# Redesigning a minibinder for ribosomal protein bL9

Our target is large ribosomal subunit protein bL9 from Ignavibacteriota.

Target sequence: MKIILKQDFENLGNAGDIKEVKDGYARNFLIPRGIALPATASNVKHFEDIRKQQTRKIQRETEKAKKTLDQLEKVKIEIKAKVGEEDKLFGSVTSQMIYDKLVELGFEGIDKKKIILHEHIKTVGEHPVEIKLYTGVVAKLMVSVKSELEPELVTEAQEEEKSDVNKAE

Starting binder: SIRAQIRATKALLEIVEEQQLALQKEQRQFIEEMEAIEDELSEEEKIIAEEMNKIFDEEDAILEKRINILTEVLYRLAKRLAQ

Predicted starting complex, target first:
Amino acid sequence: MKIILKQDFENLGNAGDIKEVKDGYARNFLIPRGIALPATASNVKHFEDIRKQQTRKIQRETEKAKKTLDQLEKVKIEIKAKVGEEDKLFGSVTSQMIYDKLVELGFEGIDKKKIILHEHIKTVGEHPVEIKLYTGVVAKLMVSVKSELEPELVTEAQEEEKSDVNKAE
Amino acid sequence: SIRAQIRATKALLEIVEEQQLALQKEQRQFIEEMEAIEDELSEEEKIIAEEMNKIFDEEDAILEKRINILTEVLYRLAKRLAQ
């Protein structure tokens, strides 16, 4: 009797395998315990259709994720931060900040929760960041952190001082 | 003293940052576990999972705000010390 295994089973095979076994073993043990199904033409086709459907879905999602990965590899994210001595930030770059930049660049479909930051970024320079787009598809993105320069010669404060002087008689 | 305040602010900031990273790791694990058994969840269990995820999001937002505030405090203290 041919059966389809619903799960891995010792010495018989892996989930999804079609095997020939003794009728009594199938009818009195494997099938009643939900380990296997009879490999009738109807069951075989139904099970294969389900597997093909799942395989196609996984392939579609993987290909979609790889296309997003290709787009992300072309992008360079630049974040300006307040920098102290030795190129150290006063705070850090968080996943929220990276997400905000991705949205500004038009990557609205990326879930902030999929941005993987093992440690917050605390220095200027280039920092690799990972985004899990799908199972087995991880985009590696370069985040460039640069100093937020405070212009001392050309600022809103200088423009305000100029405006205040003009109002003074 | 300003140096003592800087050290205290830095220590707090590191604690809050570690808390946020740990929370985010927990949330990712929770999401992955729920996705793995999505077909086995009842509608009530899916609602509970969404509520748990909302609690994670709310806590993350609180920690993000605290990080931003402590960063600004640290920046202002450092500017005062340099003067």
């Amino acid at each position: 009797m041919k059966i389809i295994l619903k799960q891995d089973f010792e010495n018989l095979g892996n989930a999804g395998d079609i095997k020939e076994v003794k009728d009594g073993y199938a009818r009195n043990f494997l099938i009643p315990r939900g380990i296997a199904l009879p490999a009738t033409a109807s069951n075989v086709k139904h099970f294969e259709d389900i597997r093909k459907q799942q395989t196609r879905k996984i392939q579609r999602e993987t290909e979609k994720a790889k296309k997003t990965l290709d787009q992300l590899e072309k992008v360079k994210i630049e974040i300006k931060a307040k920098v102290g001595e030795e190129d150290k930030l006063f705070g850090s770059v968080t996943s929220q900040m990276i997400y905000d930049k991705l949205v500004e660049l038009g990557f609205e479909g990326i879930d902030k929760k999929k941005i993987i930051l093992h440690e917050h970024i605390k220095t200027v320079g280039e920092h690799p960041v990972e985004i899990k787009l799908y199972t087995g598809v991880v985009a590696k993105l370069m985040v460039s952190v640069k100093s937020e320069l405070e212009p001392e010669l050309v600022t809103e404060a200088q423009e305000e001082e100029k405006s205040d002087v003009n109002k003074a008689e | 003293s300003i140096r003592a305040q800087i050290r205290a602010t830095k220590a707090l900031l590191e604690i809050v940052e570690e808390q946020q990273l740990a929370l985010q790791k927990e949330q990712r694990q929770f999401i992955e576990e729920m996705e793995a058994i999505e077909d086995e969840l009842s509608e009530e269990e899916k609602i509970i999972a969404e509520e748990m995820n909302k609690i994670f999001d709310e806590e993350d937002a609180i920690l993000e705000k605290r990080i931003n505030i402590l960063t600004e405090v640290l920046y202002r203290l450092a500017k005062r010390l340099a003067q």

Nothing here is measured: the structures and the effects on binding are all computed predictions.

## L21M+A78T

Our first baseline is the starting binder. Its L21 rests against the target's H118, E119 and H120, while its A78 touches target F90.

With both swapped, predicted affinity decreases. M21 reaches only E119, and binder Q20 loses its hold on H120, although T78 still meets F90. Reduced contact with the H120 loop may explain the result in this setting. We keep the baseline.

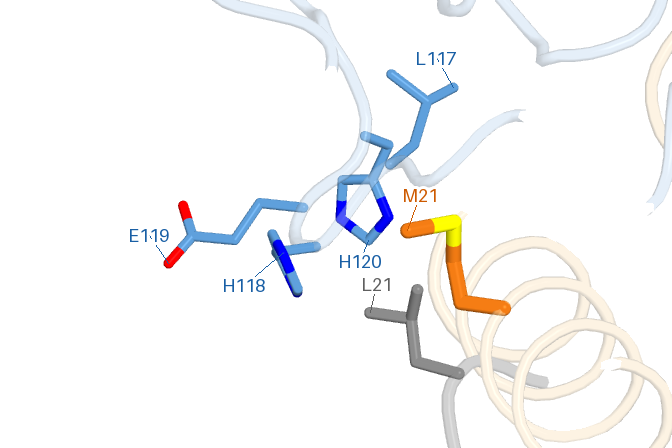
L21M beside target L117 to H120, with the old side chain gray, the new one orange and target residues blue. Throughout, dashed lines are the polar contacts of just the one model drawn; some don't hold up in repeat predictions, and the text doesn't count them.

## L13M+Q20S+E32W+Y75K

On the target, our L13 grazes F90 and G91, Q20 hydrogen-bonds to H120, E32 forms a salt bridge with K132, and Y75 lies against K82 and F90.

This design is expected to be a much weaker binder, and we drop it. No reliable pose emerges, but removing an acid and adding a lysine near target lysines could be electrostatically costly.

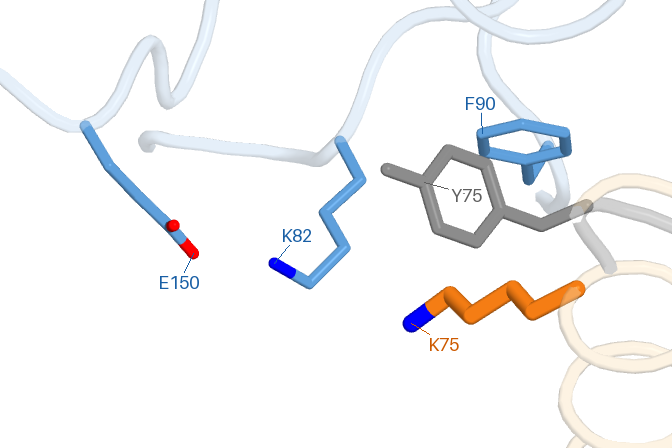
Y75K with target K82, F90 and E150.

## E64L+Y75Q

Binder E64 hydrogen-bonds to target T94 and touches Q96, while our Y75 covers target K82 and F90.

The pair is predicted to be severely damaging, so the baseline stands. The binding geometry becomes uncertain. Leucine cannot make that hydrogen bond and glutamine has no aromatic ring, and either loss might matter.

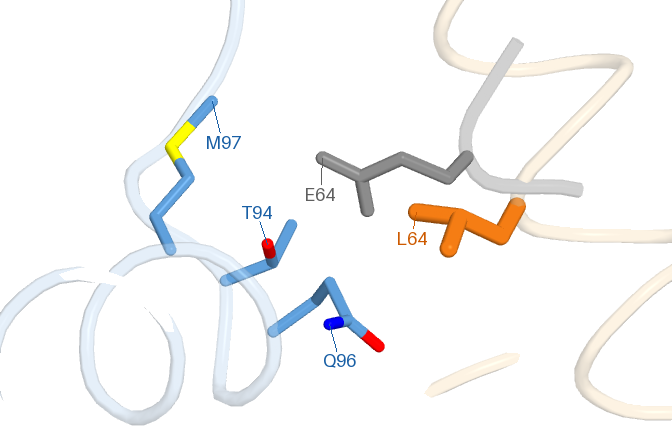
E64L with target T94, Q96 and M97.

## Q27E+R28F+D57E+L74R

Binder Q27 and R28 both touch target K113, with R28 also reaching I116. Our D57 makes a salt bridge to K113, and our L74 leans on target F90.

Predicted affinity increases, and this becomes the baseline. E27 and E57 both contact K113, with the salt bridge preserved. F28 moves against target K114, which gains a salt bridge from binder E32. R74 still touches F90 and adds a hydrogen bond to its backbone. A more negative surface probably suits these lysines, though we cannot credit any one swap.

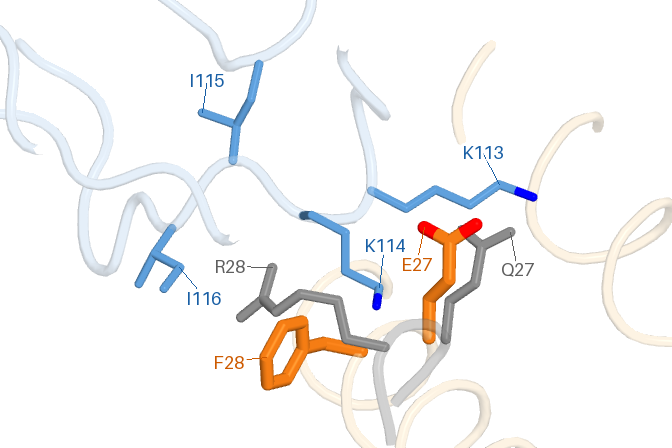
R28F+Q27E with target K113 to I116.

## Q20L+E57D+E64N+A78T

Binder Q20 and E64 hydrogen-bond to target H120 and T94, respectively. Our E57 pairs with target K113, and our A78 meets target F90.

The design comes out far behind in the prediction and is set aside. With no trustworthy pose, we can only suspect that shorter side chains at 57 and 64 struggle to reach their partners.

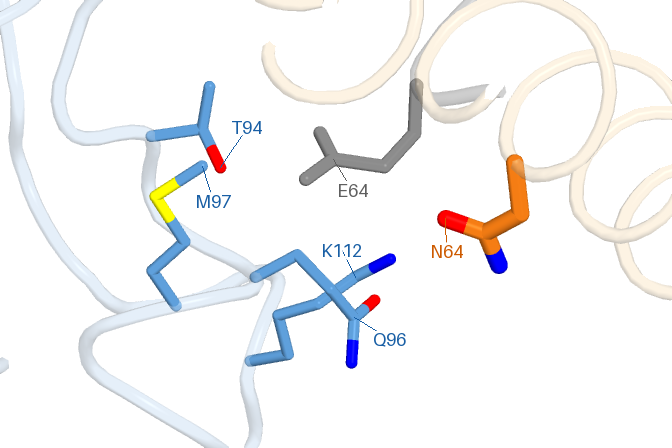
E64N laid onto the baseline's pose, with target T94, Q96, M97 and K112.

## E35Q+N53D+I67Q+R74I

Binder E35 pairs with target K114, and our R74 holds target F90. Our N53 only brushes target K113, as I67 does target S92 and H120.

Predicted affinity decreases sharply, so nothing carries forward. The binder cannot be placed reliably. Losing the charge at 35 and the hydrogen bond donor at 74 may both contribute.

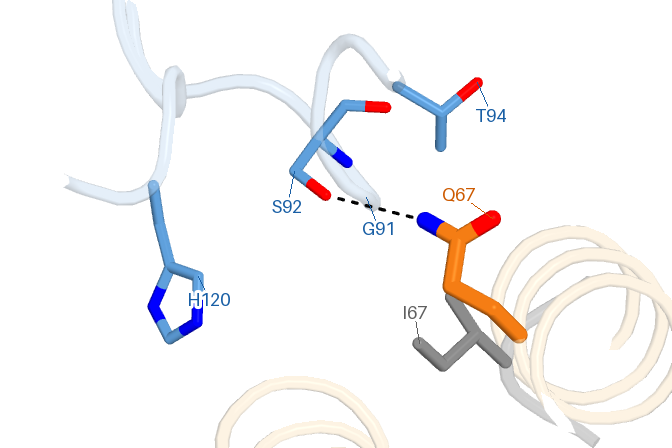
I67Q with target G91, S92, T94 and H120.

## E32R+E57D+D60E+E64A

These swaps all replace binder acids. On the target, E32 pairs with K114 and K132, E57 with K113 and D60 with K112, while E64 hydrogen-bonds to T94.

We expect a far weaker binder and keep the baseline. The pose is unresolved, but an arginine facing lysines is a plausible culprit, as is the missing acid at 64.

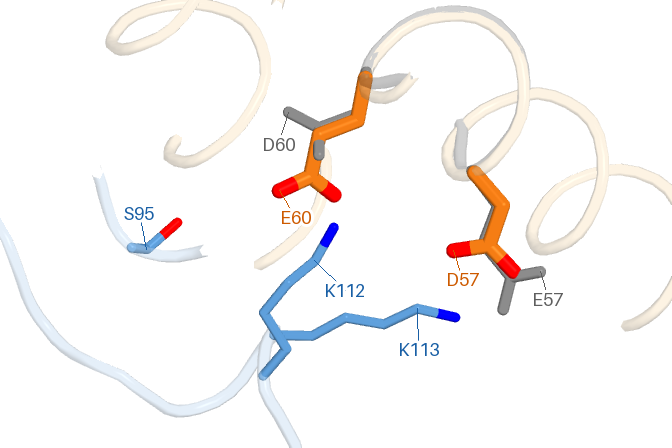
E57D+D60E laid onto the baseline's pose, with target S95, K112 and K113.

## Q20L+E27Q+F28R+N53L

Binder Q20 hydrogen-bonds to target H120. Our E27 and F28 sit against target K113 and K114, respectively, and our N53 skims K113.

The combination is predicted to be very damaging, and we discard it. L20 and L53 find no lasting partner, Q27 stays on K113, and R28 shifts to target I116. Binder E32 loses its salt bridge to K114. New contacts elsewhere, including binder R3 with target E160, apparently do not compensate. Making this face more positive probably works against the target's lysines.

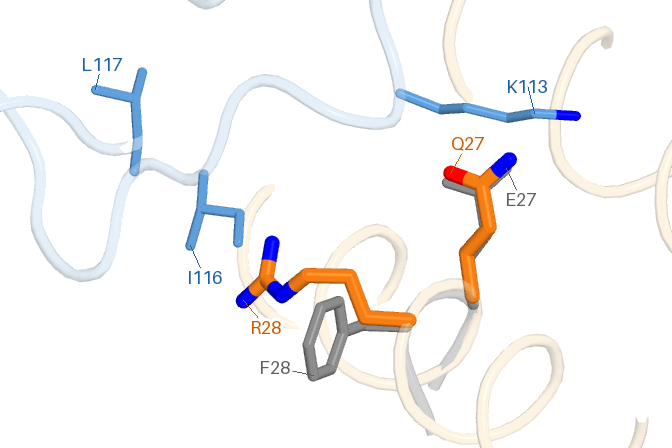
F28R+E27Q with target K113, I116 and L117, the old binder laid onto the new pose.

## E17Q+Q24M+E57Y+Y75R

On the target, our E17 hydrogen-bonds to S92 and pairs with K122, Q24 hydrogen-bonds to S95, E57 pairs with K113, and Y75 contacts K82 and F90.

This one falls far behind in the prediction, leaving the baseline in place. There is no dependable pose to inspect, but removing acids while adding arginine likely suits this basic site poorly.

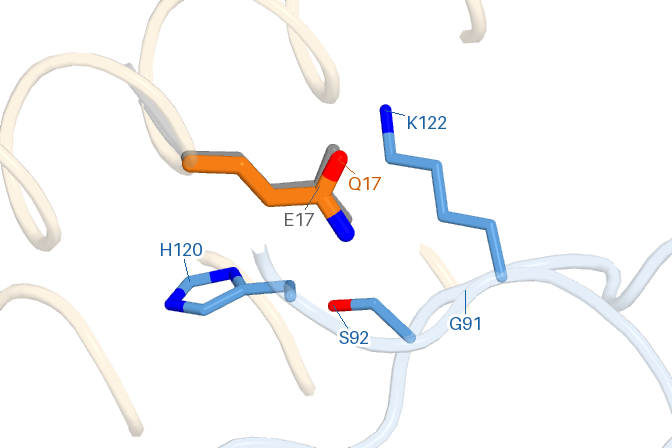
E17Q laid onto the baseline's pose, with target G91, S92, H120 and K122.

## E18D+A78T

Binder E18 has no consistent partner, while our A78 touches target F90.

The swaps are predicted to be tolerated, with about the same affinity, so the baseline stays. D18 remains free and T78 still meets F90, though binder Q20 loses its packing against H120. There seems to be room for threonine at 78.

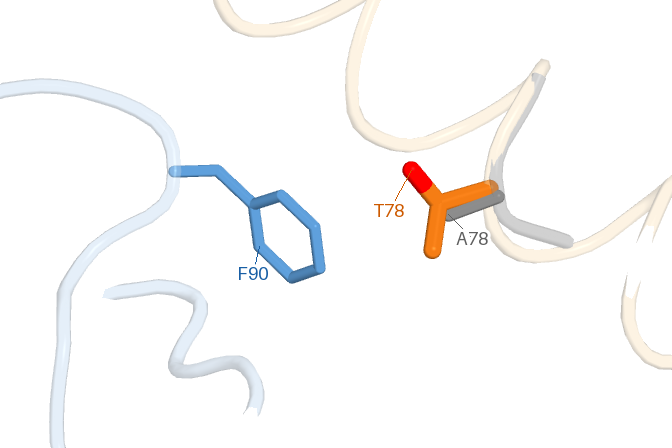
A78T with target F90.

## L13F+I31Y+D60N+R74Y

Binder L13 lightly contacts target F90 and G91, and our R74 hydrogen-bonds to the F90 backbone. Our I31 touches target K113, and D60 pairs with target K112.

Predicted affinity drops steeply, and we keep none of these swaps. The pose is uncertain. Added rings might crowd the interface, and asparagine cannot supply the salt bridge.

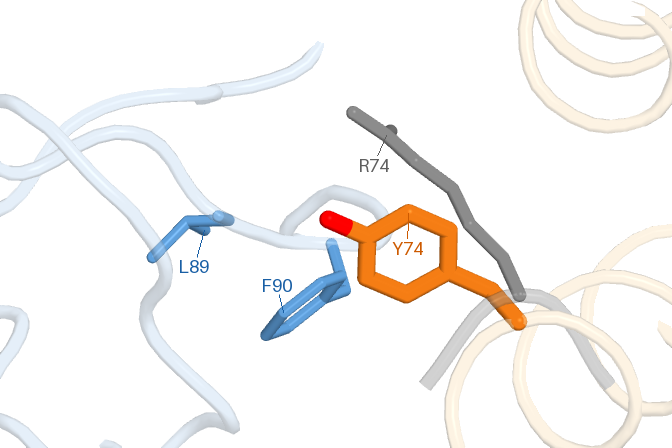
R74Y laid onto the baseline's pose, with target L89 and F90.

## F28W+E35F+E64D+R74G

Binder F28 and E35 engage target K114, by packing and by charge. Our E64 and R74 hydrogen-bond to target T94 and F90, respectively.

The result is expected to be a much weaker binder, so the baseline holds. No clear pose tells us why, but giving up the acid at 35 and the whole side chain at 74 could loosen separate parts of the interface.

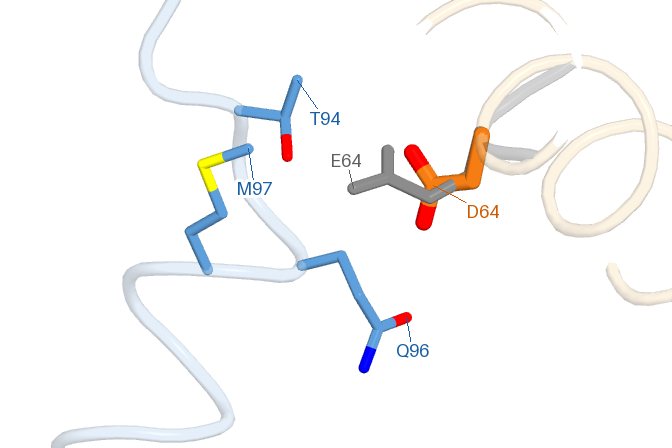
E64D laid onto the baseline's pose, with target T94, Q96 and M97.

## E18D+I31V+N53L+E58A

Binder E18 and E58 have no stable target contacts. Our I31 rests on target K113, which our N53 only grazes.

This design comes out ahead in the prediction and becomes the baseline. V31 touches target K113 and K114, L53 settles against K113, and binder F28 gains target I116. D18 and A58 have no steady partners, and binder Q20 loses packing on target H120. Better packing along the lysines' hydrocarbon stems may help, but no swap is isolated, and L53 also appears in an earlier design that falls far behind.

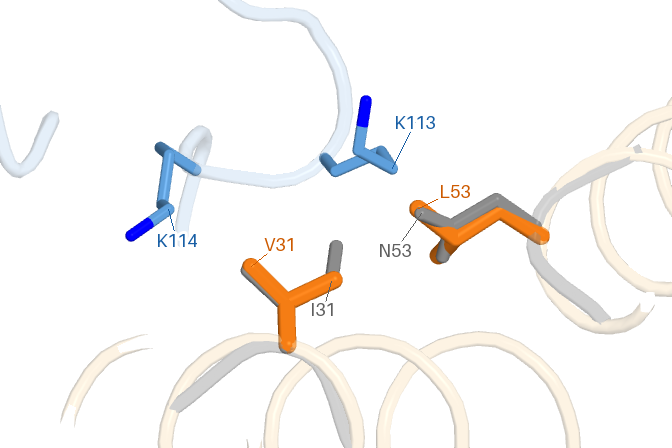
I31V+N53L with target K113 and K114, the old binder laid onto the new pose.

## L12T+L21M

Binder L12 makes no lasting target contact, and our L21 now touches target E119 and H120.

The design is expected to be a stronger binder, and we adopt it. T12 stays free, while M21 spreads across target L117, H118, E119 and H120, although binder E17 stops packing against H120. Flexible methionine may follow this loop well here. Yet it reaches only E119 in L21M+A78T, so any benefit seems to depend on context, and L12T may contribute.

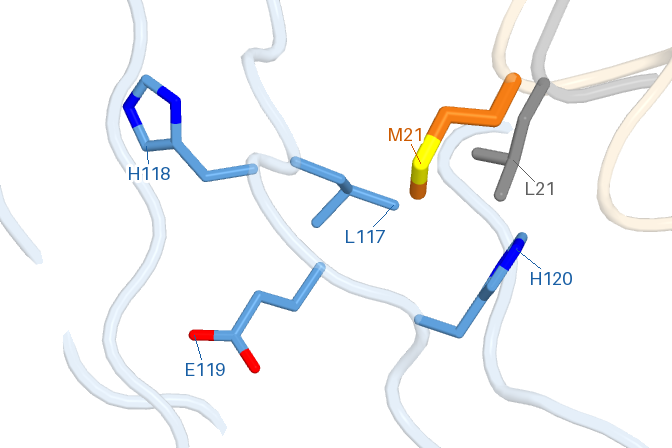
L21M with target L117, H118, E119 and H120.

## Q20L+Q24K

By now, binder Q20 only brushes target T94, while our Q24 hydrogen-bonds to target S95.

Predicted affinity decreases, so we keep the baseline. L20 rests on T94, K24 retains the bond to S95, and binder E17 gains contact with target S92. However, our M21 loses target L117, D60 its salt bridge to target K112, and E64 its hydrogen bond to T94. The new side chains may fit locally while unsettling their neighbors.

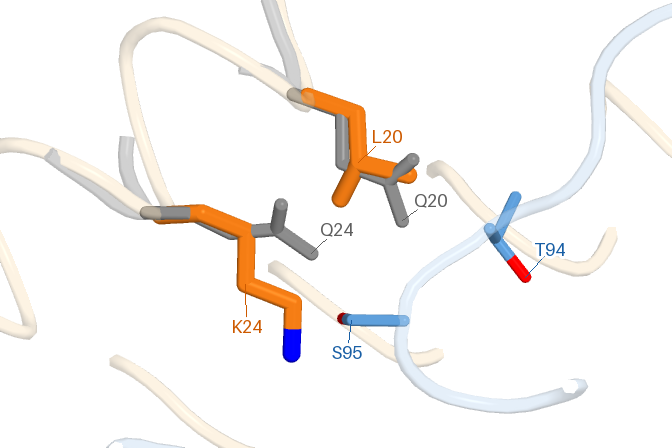
Q24K+Q20L with target T94 and S95.

## What this target wants from a binder

Our best design carries L12T+E18D+L21M+Q27E+R28F+I31V+N53L+E58A together with D57E+L74R. It is expected to be a far stronger binder than the start, and its interface is modelled with confidence.

Final binder: SIRAQIRATKATLEIVEDQQMALQKEEFQFVEEMEAIEDELSEEEKIIAEEMLKIFEAEDAILEKRINILTEVRYRLAKRLAQ

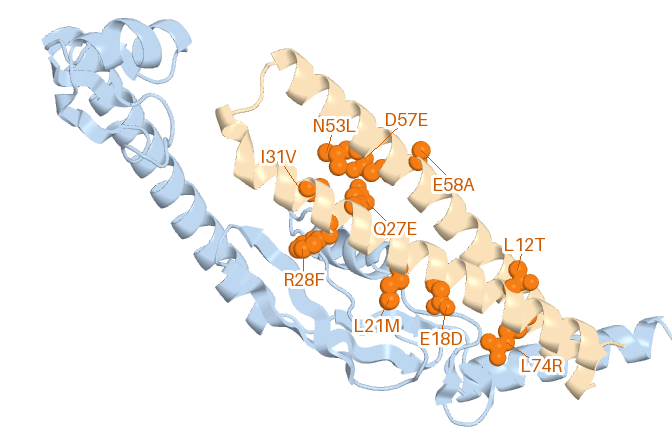
The final complex, with the target pale blue, the binder pale orange and side chains that differ from the start as orange spheres.

First, the predictions favor acids facing the target's lysines. Binder E32, E35, E57 and D60 form salt bridges around target K112 to K114 and K132, with our E27 alongside. Binder E17 and E72 pair with target K122 and K82. Among the acids, nonpolar side chains at binder 28, 31 and 53 pack against K113 and K114.

Second, they favor enclosing target F90 with binder T71, R74, Y75 and a small residue at 78, with the arginine also reaching the backbone. Binder Q24 and E64 supply hydrogen bonds to target S95 and T94. In the final context, our M21 covers the target's L117 to H120 loop, and our D18 hydrogen-bonds to H120.

Finally, they disfavor adding positive charge near the lysines or removing the acids paired with them. Every design replacing binder Q20, E64, R74 or Y75 also comes out behind in the prediction, although always alongside other swaps, so each residue's individual importance remains an inference.